# Reshaping a nanobody against an archaeal S-adenosylmethionine decarboxylase

The starting design is a 123-residue nanobody that sits against a helix, loop and strand of its target, an archaeal S-adenosylmethionine decarboxylase. Every structure and binding effect here is a computer prediction, not a measurement.

Target sequence: MYFQTVILYCQVNEIPTPQEAESLLLQISERLSLIAIAPPEVFIYPHPERAYLIILPIGQSHLSFETWPETRTIRILIDSCKEIDVSILKEEIVKYFSTQTLKIEEMVTRWP

Starting nanobody: QVQLVESGGGLAKPGGSLRLSCVATGTTRRIGLMGWYRQAPGKDRELVAEIALSGRAKYADSVKGRFTISRDDAKNAVYLQMSDLKSEDTAVYYCNIQLLEDGPYEVESTDYWGQGTRVTVSS

Computed backbone of the complex, before any changes:
């Protein structure tokens, strides 16, 4: 069984609205050929500067988009049982945001 | 050497139009964000407009509906079409670009600034 986790951190000039982030997350899933099985859901953290989490369920896994306004940081996490083209994810983020710095971490596991 | 060549400033009447241009030379690196800032005498430099690689634009509230930013990546150029000019638009306008250093798992950026072009709006 193939499992891949990809985490992207990006510092941006301005945190997107939840609506903008929803649209971007759907676009990313489409570019990565990941099939959404439900609409994205938005959760506002109780603290402090209206940071939010968006979860997009895909077939047998999910994508998430989180914000930290205090450091102008976005974090995207992708869990997938399909291979993720990291270069596509990077390009979508670089094209969309005024990226100051960006880092990607990934882990691939075959189980069992 | 990276150089930003700005043009298109000058004198305009209220209600008039000007088009600013900025061309980056001396680099083969990809340009991320491009934008225009302005500084009036005695004031801090403020963002006027910026445009991402995707073409997504952002404007200061004071210029929305009057100014349009665009980019031409084949020419490494960014433009500001200014319409319905007002006296409060009088300032030195600075081009700003973000050059990218890309790796497969990381990106870093560096800002470059033009020397400025003066726009004067007076009756």
């Amino acid at each position: 069984m193939y499992f891949q986790t990809v985490i992207l951190y990006c510092q941006v000039n301005e945190i997107p609205t939840p609506q903008e982030a929803e649209s971007l997350l759907l676009q990313i899933s489409e570019r990565l050929s990941l099939i959404a099985i439900a609409p994205p859901e938005v959760f506002i953290y109780p603290h402090p500067e209206r940071a939010y989490l968006i979860i997009l369920p895909i077939g047998q896994s999910h994508l998430s988009f989180e914000t930290w306004p205090e450091t102008r940081t976005i974090r995207i996490l992708i869990d997938s049982c399909k291979e993720i083209d990291v270069s596509i994810l990077k390009e979508e983020i670089v094209k969309y945001f005024s990226t100051q710095t960006l880092k990607i971490e990934e882990m691939v596991t075959r189980w069992p | 050497q990276v150089q930003l060549v700005e043009s298109g400033g000058g004198l305009a009447k209220p209600g008039g139009s000007l088009r600013l241009s900025c061309v980056a030379t001396g680099t083969t690196r990809r340009i991320g964000l491009m934008g225009w800032y302005r500084q009036a005498p005695g004031k801090d430099r403020e963002l006027v407009a910026e445009i991402a690689l995707s073409g997504r634009a952002k404007y200061a509230d004071s210029v929305k509906g009057r100014f349009t930013i665009s980019r031409d990546d084949a020419k490494n150029a960014v433009y500001l079409q200014m319409s319905d000019l007002k006296s409060e638009d009088t300032a030195v306008y600075y081009c700003n670009i973000q050059l990218l250093e890309d790796g497969p798992y990381e990106v870093e950026s560096t800002d470059y600034w033009g020397q400025g072009t003066r726009v004067t709006v007076s009756s």

Residues are numbered sequentially along each chain, without an antibody numbering scheme. The binder's CDR3 pairs backbone to backbone with the target strand at Gln100, Leu102 and Ile104. CDR2 covers the helix end at target Lys95 and Tyr96, and CDR1 reaches target Glu91 and Ser98.

Each variant carries swaps made in the incumbent, the best design so far, and is compared with it.

## p.Ser54Asn and p.Gly103Thr

Statement: p.Ser54Asn with p.Gly103Thr would impair recognition of the target. True?

Result: Not true; predicted recognition improves, and this variant becomes the incumbent.

In CDR2, Asn54 keeps serine's backbone pairing and packing with target Lys95 but loses the side-chain hydrogen bond to that residue's backbone. In CDR3, Thr103 bonds to target Lys90 through its backbone, as glycine did. These contacts do not explain the gain, and neither swap can be credited alone.

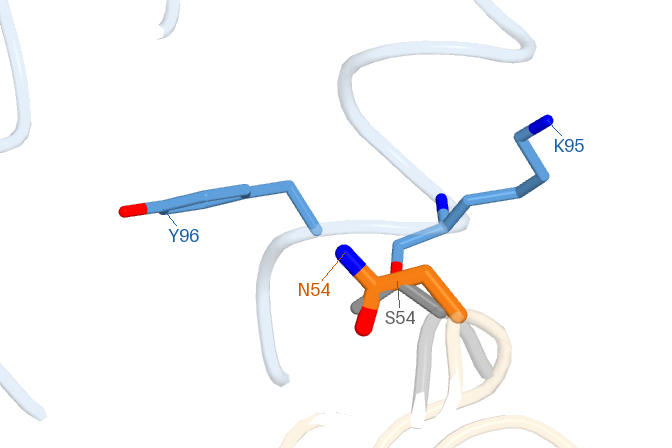
The p.Ser54Asn swap beside target Lys95 and Tyr96, with the old side chain gray, the new one orange and target residues blue. In every panel, a dashed line is a polar contact in that particular model; the text counts only contacts that most of the models share.

## p.Arg30Tyr and p.Leu100Gly

If p.Arg30Tyr and p.Leu100Gly were adopted, would they be worth keeping for binding purposes?

Result: No, predicted binding declines sharply.

The variant cannot be placed reliably on the target. In the incumbent, CDR1's Arg30 forms a salt bridge with target Glu91, which neutral tyrosine cannot reproduce. CDR3's Leu100 only grazes target Val94, but glycine there might loosen the loop. Either change could be responsible.

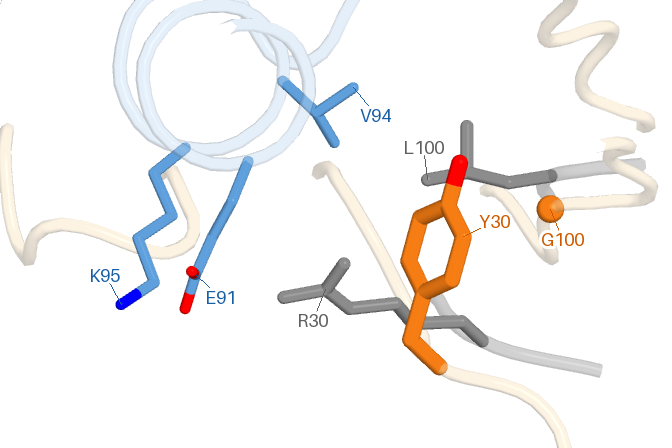
The p.Arg30Tyr and p.Leu100Gly swaps, with target Glu91, Val94 and Lys95.

## p.Leu53Gly

Does p.Leu53Gly strengthen how the binder holds onto the target?

Result: No, modelled binding gets weaker.

Leu53 in CDR2 rests against target Val94 and Lys95. Glycine gives up that packing, although it gains a backbone hydrogen bond with Lys95 and the binder's Arg30 now touches Val94. The helix surface here seems to favor cover from a nonpolar side chain.

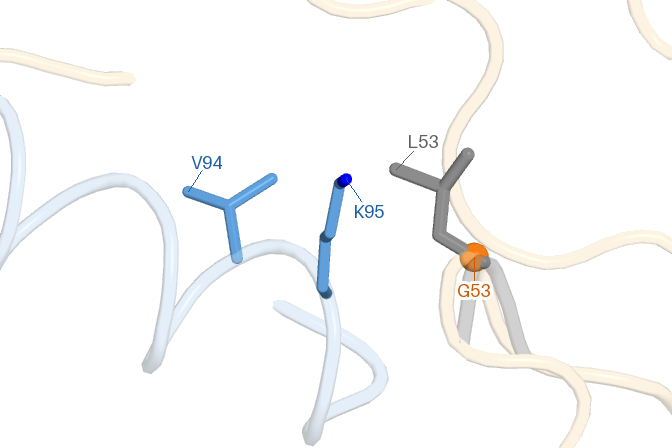
The p.Leu53Gly swap, with target Val94 and Lys95.

## p.Asp102Gln and p.Tyr105Glu

Should you expect p.Asp102Gln with p.Tyr105Glu to boost binding?

Result: No, expect a steep decline.

No dependable arrangement emerges for this CDR3 variant. Glutamine lacks the charge behind Asp102's salt bridge with target Lys90. Tyr105 lies against target Val86, Ile104 and Glu106, pairing with Ile104's backbone and hydrogen bonding to Glu106. Glutamate would remove the ring and bring like charges together, though the two swaps' effects cannot be separated.

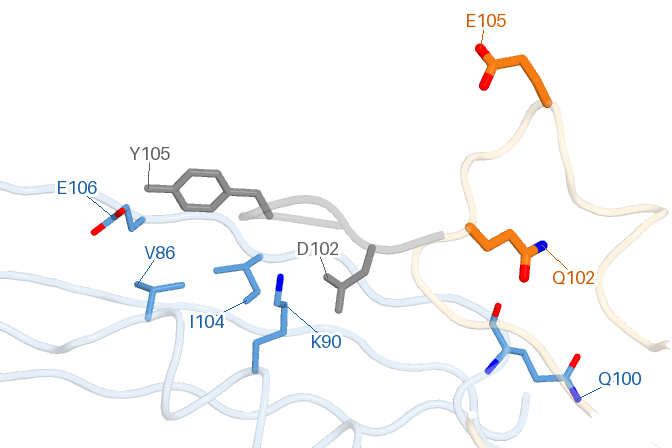
The p.Asp102Gln and p.Tyr105Glu swaps laid onto the incumbent's pose, with target Val86, Lys90, Gln100, Ile104 and Glu106.

## p.Ala52Leu and p.Leu53Ile

Does the variant with p.Ala52Leu and p.Leu53Ile outperform the incumbent at binding?

Result: Yes, it is predicted to outperform, and both swaps carry forward.

In CDR2, Ala52 only brushes target Lys95 and Tyr96, whereas Leu52 reaches Phe97 and Ser98 in the adjoining loop. Ile53 preserves leucine's packing against target Val94 and Lys95. Better filling at position 52 is a plausible explanation, but that swap is not tested alone.

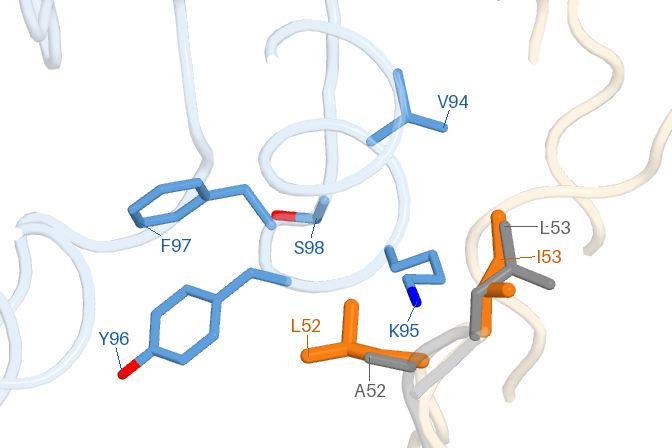
The p.Ala52Leu and p.Leu53Ile swaps, with target Val94, Lys95, Tyr96, Phe97 and Ser98.

## p.Arg56Phe and p.Tyr105His

Would p.Arg56Phe with p.Tyr105His hurt the binder's grip on the target?

Result: Yes, the predicted grip is far weaker.

The modelled placement is too uncertain to show new contacts. CDR2's Arg56 leans on target Tyr96 and hydrogen bonds to its backbone, a bond phenylalanine's side chain cannot make. Histidine at 105 is smaller and more polar than tyrosine, so it may cover target Val86 and Ile104 less well. Both swaps are suspects.

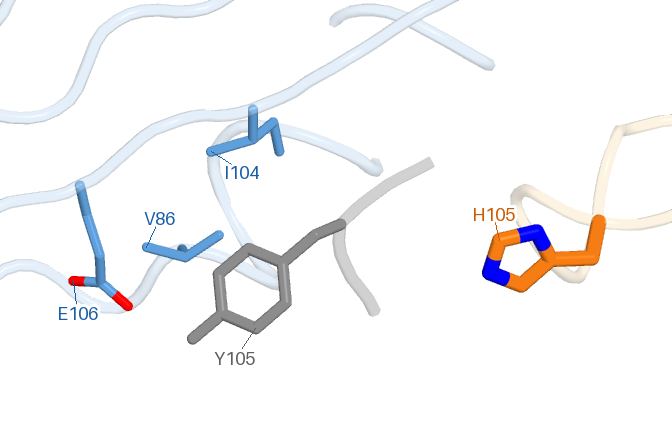
The p.Tyr105His swap laid onto the incumbent's pose, with target Val86, Ile104 and Glu106.

## p.Leu33Gly

Statement: p.Leu33Gly would impair recognition of the target. True?

Result: Not true; computed recognition improves, and the variant takes over as incumbent.

Leu33 in CDR1 touches target Ser98, while glycine makes no lasting contact. The binder's Glu50 and Gln98, however, both gain hydrogen bonds to that serine, and its Val107 loses contact with target Thr99. Removing leucine probably makes room for polar partners that suit the serine better.

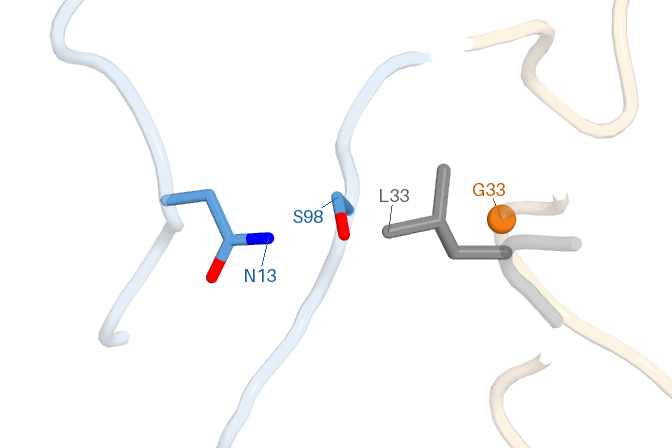
The p.Leu33Gly swap, with target Asn13 and Ser98.

## p.Pro104Ala

If p.Pro104Ala were adopted, would it be worth keeping for binding purposes?

Result: Not especially; predicted binding barely changes, so proline stays.

Both residues at this CDR3 position merely skim target Val86, Lys90 and Ile104. The proline ring apparently adds little to the interface.

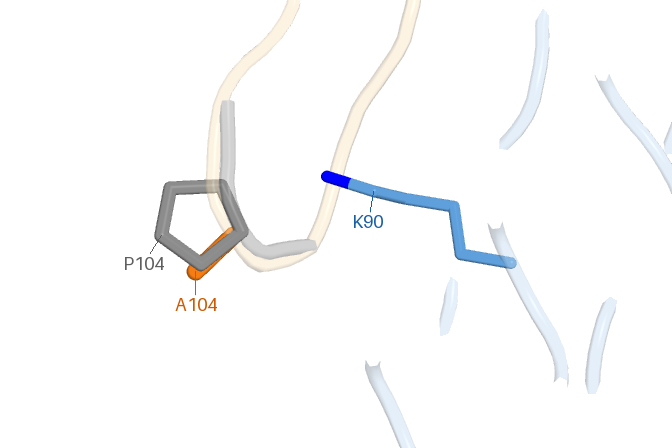
The p.Pro104Ala swap, with target Lys90.

## p.Ser109Tyr

Does p.Ser109Tyr strengthen how the binder holds onto the target?

Result: No, binding is predicted to weaken.

Ser109 in CDR3 hydrogen bonds to the backbone of target Thr99 and Gln100, and its own backbone pairs with Gln100. Tyrosine trades these bonds for packing along target Thr99 to Thr101. The binder also loses Gln98's bond to target Ser98 and Glu108's packing against target Thr101. The bulky ring likely crowds this end of the strand pairing.

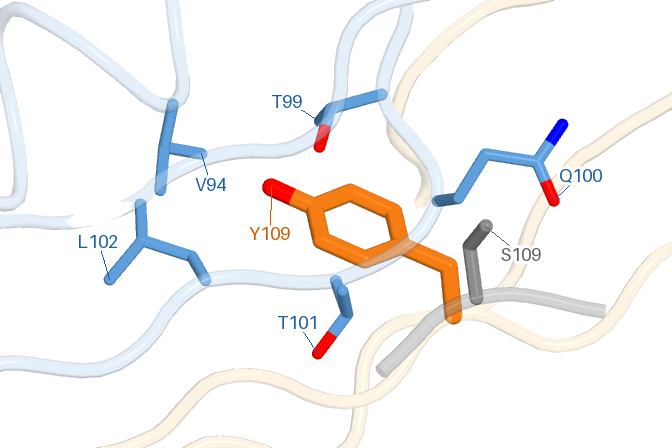
The p.Ser109Tyr swap, with target Val94, Thr99, Gln100, Thr101 and Leu102.

## p.Tyr105Asp and p.Ser109Arg

Should you expect p.Tyr105Asp with p.Ser109Arg to boost binding?

Result: No, expect a decline.

Asp105 retains only the backbone pairing with target Ile104, losing tyrosine's packing and its bond to target Glu106. Arg109 still pairs with target Gln100, and swaps serine's side-chain bonds for new ones to target Asn13 and Ser98. Elsewhere, the incumbent's salt bridge from Arg56 to target Glu20 disappears, along with Gln98's bond to target Thr99 and Glu108's packing against target Thr101. The new bonds seem insufficient compensation.

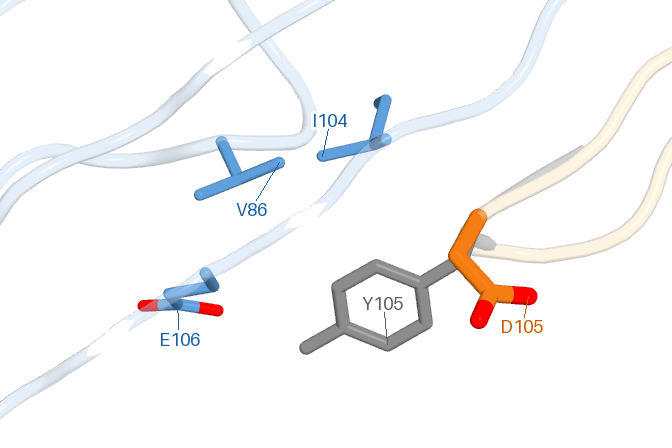
The p.Tyr105Asp swap, with target Val86, Ile104 and Glu106.

## p.Ser109Ala

Does the p.Ser109Ala variant outperform the incumbent at binding?

Result: No, they are predicted to perform alike, and serine remains.

Alanine loses the hydroxyl's bonds to target Thr99 and Gln100, yet nestles against Gln100 and keeps the backbone pairing. Taken with the tyrosine result, this suggests that small size and intact pairing matter more here than the hydroxyl.

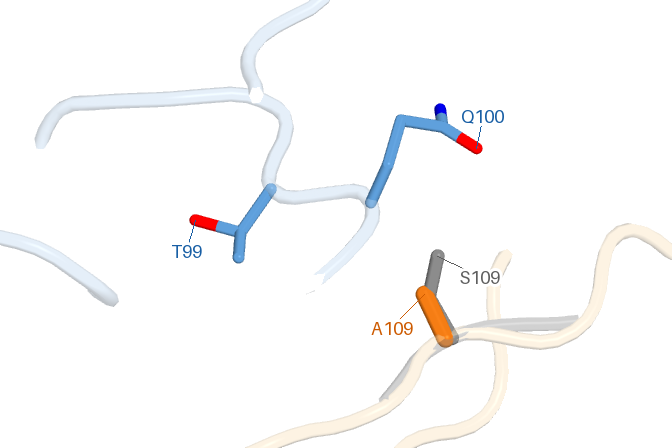
The p.Ser109Ala swap, with target Thr99 and Gln100.

## p.Arg56Thr and p.Pro104Thr

Would p.Arg56Thr with p.Pro104Thr hurt the binder's grip on the target?

Result: Yes, the pair would weaken modelled binding.

Short, neutral Thr56 has no stable target contact, giving up arginine's salt bridge to Glu20 and its hold on Tyr96. Thr104 grazes only target Lys90. Since position 104 tolerates alanine, losing arginine is the likelier cause, though threonine at 104 could also contribute.

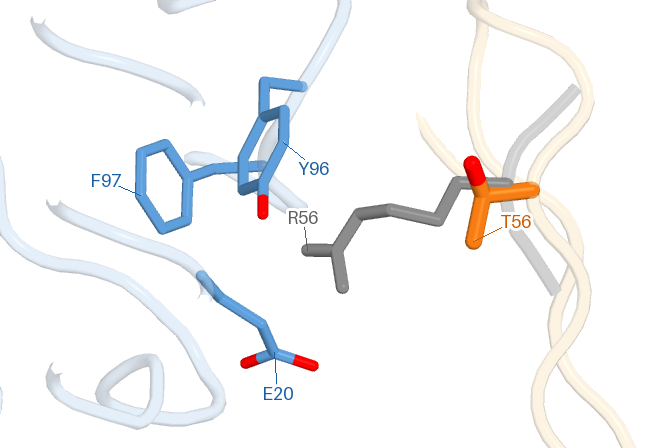
The p.Arg56Thr swap, with target Glu20, Tyr96 and Phe97.

## p.Gln98Tyr and p.Ser109Tyr

Statement: p.Gln98Tyr with p.Ser109Tyr would impair recognition of the target. True?

Result: True, predicted recognition is severely impaired.

In CDR3, Tyr98 loses glutamine's bonds to target Ser98 and Thr99 and finds no steady replacement. Tyr109 bonds to target Thr99 and touches Gln100, but the backbone pairing is gone. The binder's Glu106 gains contact with target Lys103, while its Glu108 stops packing against target Thr101. The drop exceeds that of p.Ser109Tyr alone, suggesting that replacing Gln98 adds its own cost.

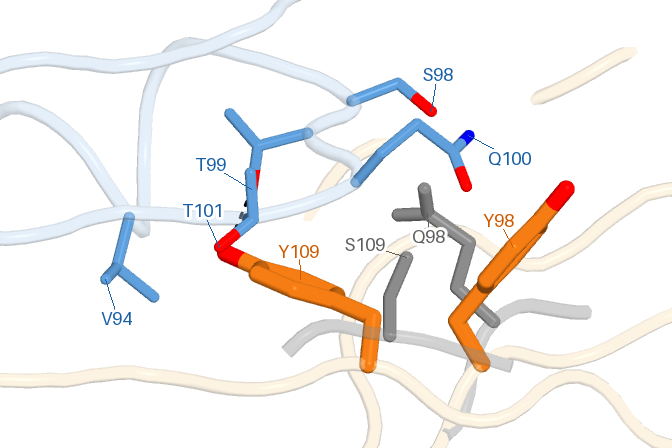
The p.Gln98Tyr and p.Ser109Tyr swaps, with target Val94, Ser98, Thr99, Gln100 and Thr101.

## p.Lys58Tyr and p.Ser109Asp

If p.Lys58Tyr and p.Ser109Asp were adopted, would they be worth keeping for binding purposes?

Result: No, computed binding falls steeply.

The variant has no trustworthy modelled position on the target. Tyrosine cannot form the salt bridge between CDR2's Lys58 and target Glu14. Aspartate at 109 would put a negative charge near the backbone of target Thr99 and Gln100, whose carbonyl oxygens might repel it. Neither effect is isolated.

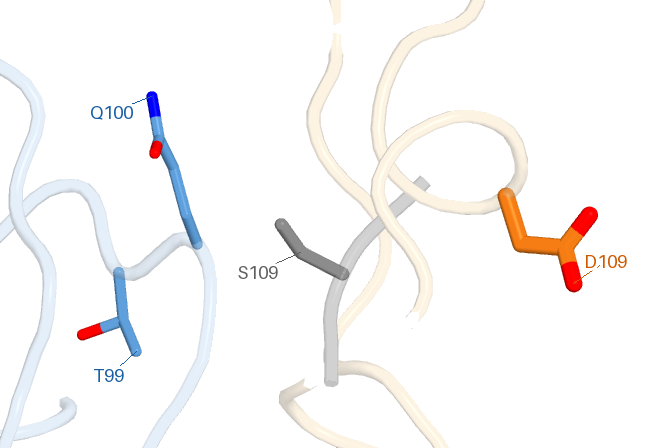
The p.Ser109Asp swap laid onto the incumbent's pose, with target Thr99 and Gln100.

## p.Asn54Gln and p.Tyr105Asp

Do p.Asn54Gln and p.Tyr105Asp strengthen how the binder holds onto the target?

Result: No, predicted binding gets much weaker.

Gln54 preserves asparagine's contacts with target Lys95 and also reaches Tyr96. Asp105 again keeps only the backbone pairing with target Ile104, leaving an acid near target Glu106 in place of a well-packed ring. That looks the likelier problem, but the contacts do not explain why this pair fares worse than the earlier one containing Asp105.

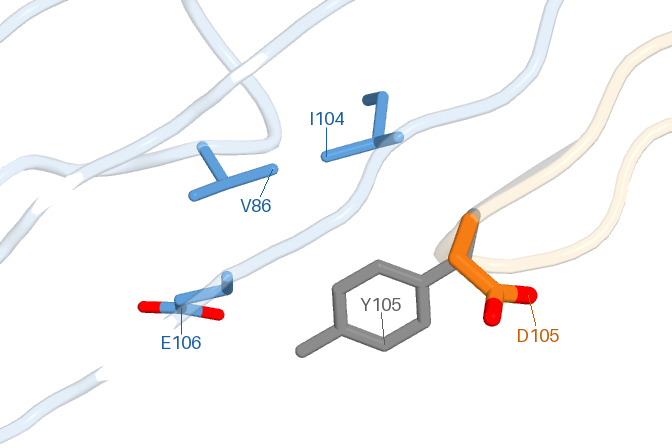
The p.Tyr105Asp swap, with target Val86, Ile104 and Glu106.

## p.Asn54Asp

Should you expect p.Asn54Asp to boost binding?

Result: No, expect a decline.

Aspartate keeps asparagine's backbone pairing and packing with target Lys95, without forming a salt bridge to it. Meanwhile, the binder's Arg56 loses its salt bridge to target Glu20. The added negative charge may draw that nearby arginine away from its partner.

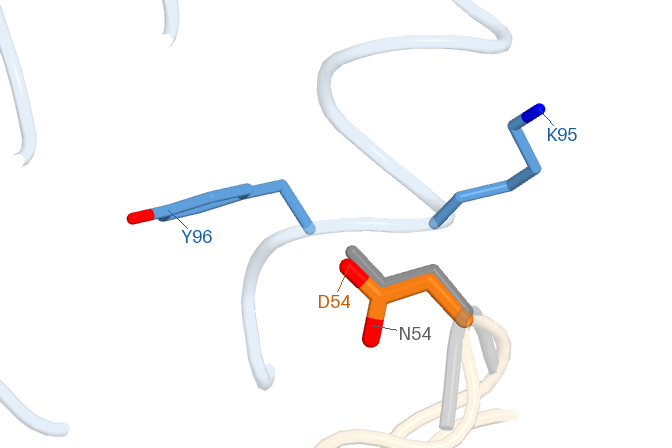
The p.Asn54Asp swap, with target Lys95 and Tyr96.

## The resulting design

The best design carries p.Leu33Gly, p.Ala52Leu, p.Leu53Ile, p.Ser54Asn and p.Gly103Thr. It is predicted to bind far better than the starting nanobody, with a confidently modelled interface.

Final nanobody: QVQLVESGGGLAKPGGSLRLSCVATGTTRRIGGMGWYRQAPGKDRELVAEILINGRAKYADSVKGRFTISRDDAKNAVYLQMSDLKSEDTAVYYCNIQLLEDTPYEVESTDYWGQGTRVTVSS

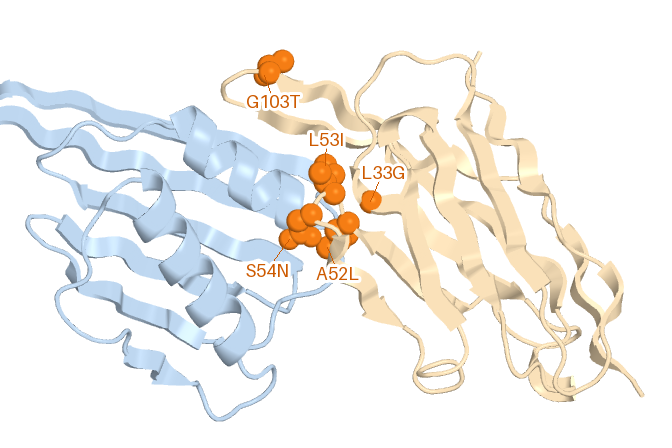
The whole final complex, with the target pale blue, the binder pale orange and side chains that differ from the start as orange spheres.

## What this target wants

Along the target strand, the predictions favor CDR3 backbone pairing through binder positions 105, 107 and 109. They prefer a small residue at 109, serine or alanine, and appear to prefer tyrosine at 105, covering target Val86 and Ile104 and bonding to Glu106. Every replacement of that tyrosine fares worse, though always alongside another swap.

Around target Val94 to Ser98, they favor nonpolar side chains at binder positions 52 and 53 and neutral asparagine at 54. Glycine at 33 seems to leave room for the binder's Glu50 and Gln98 to bond to target Ser98.

The favored design also pairs binder Arg30, Arg56, Lys58 and Asp102 with target Glu91, Glu20, Glu14 and Lys90, respectively, although no single swap tests these binder positions. The predictions argue against removing those charges, stripping the side chain from 53, placing aspartate at 54 or an acid at 105, and crowding 98 or 109 with a bulky ring.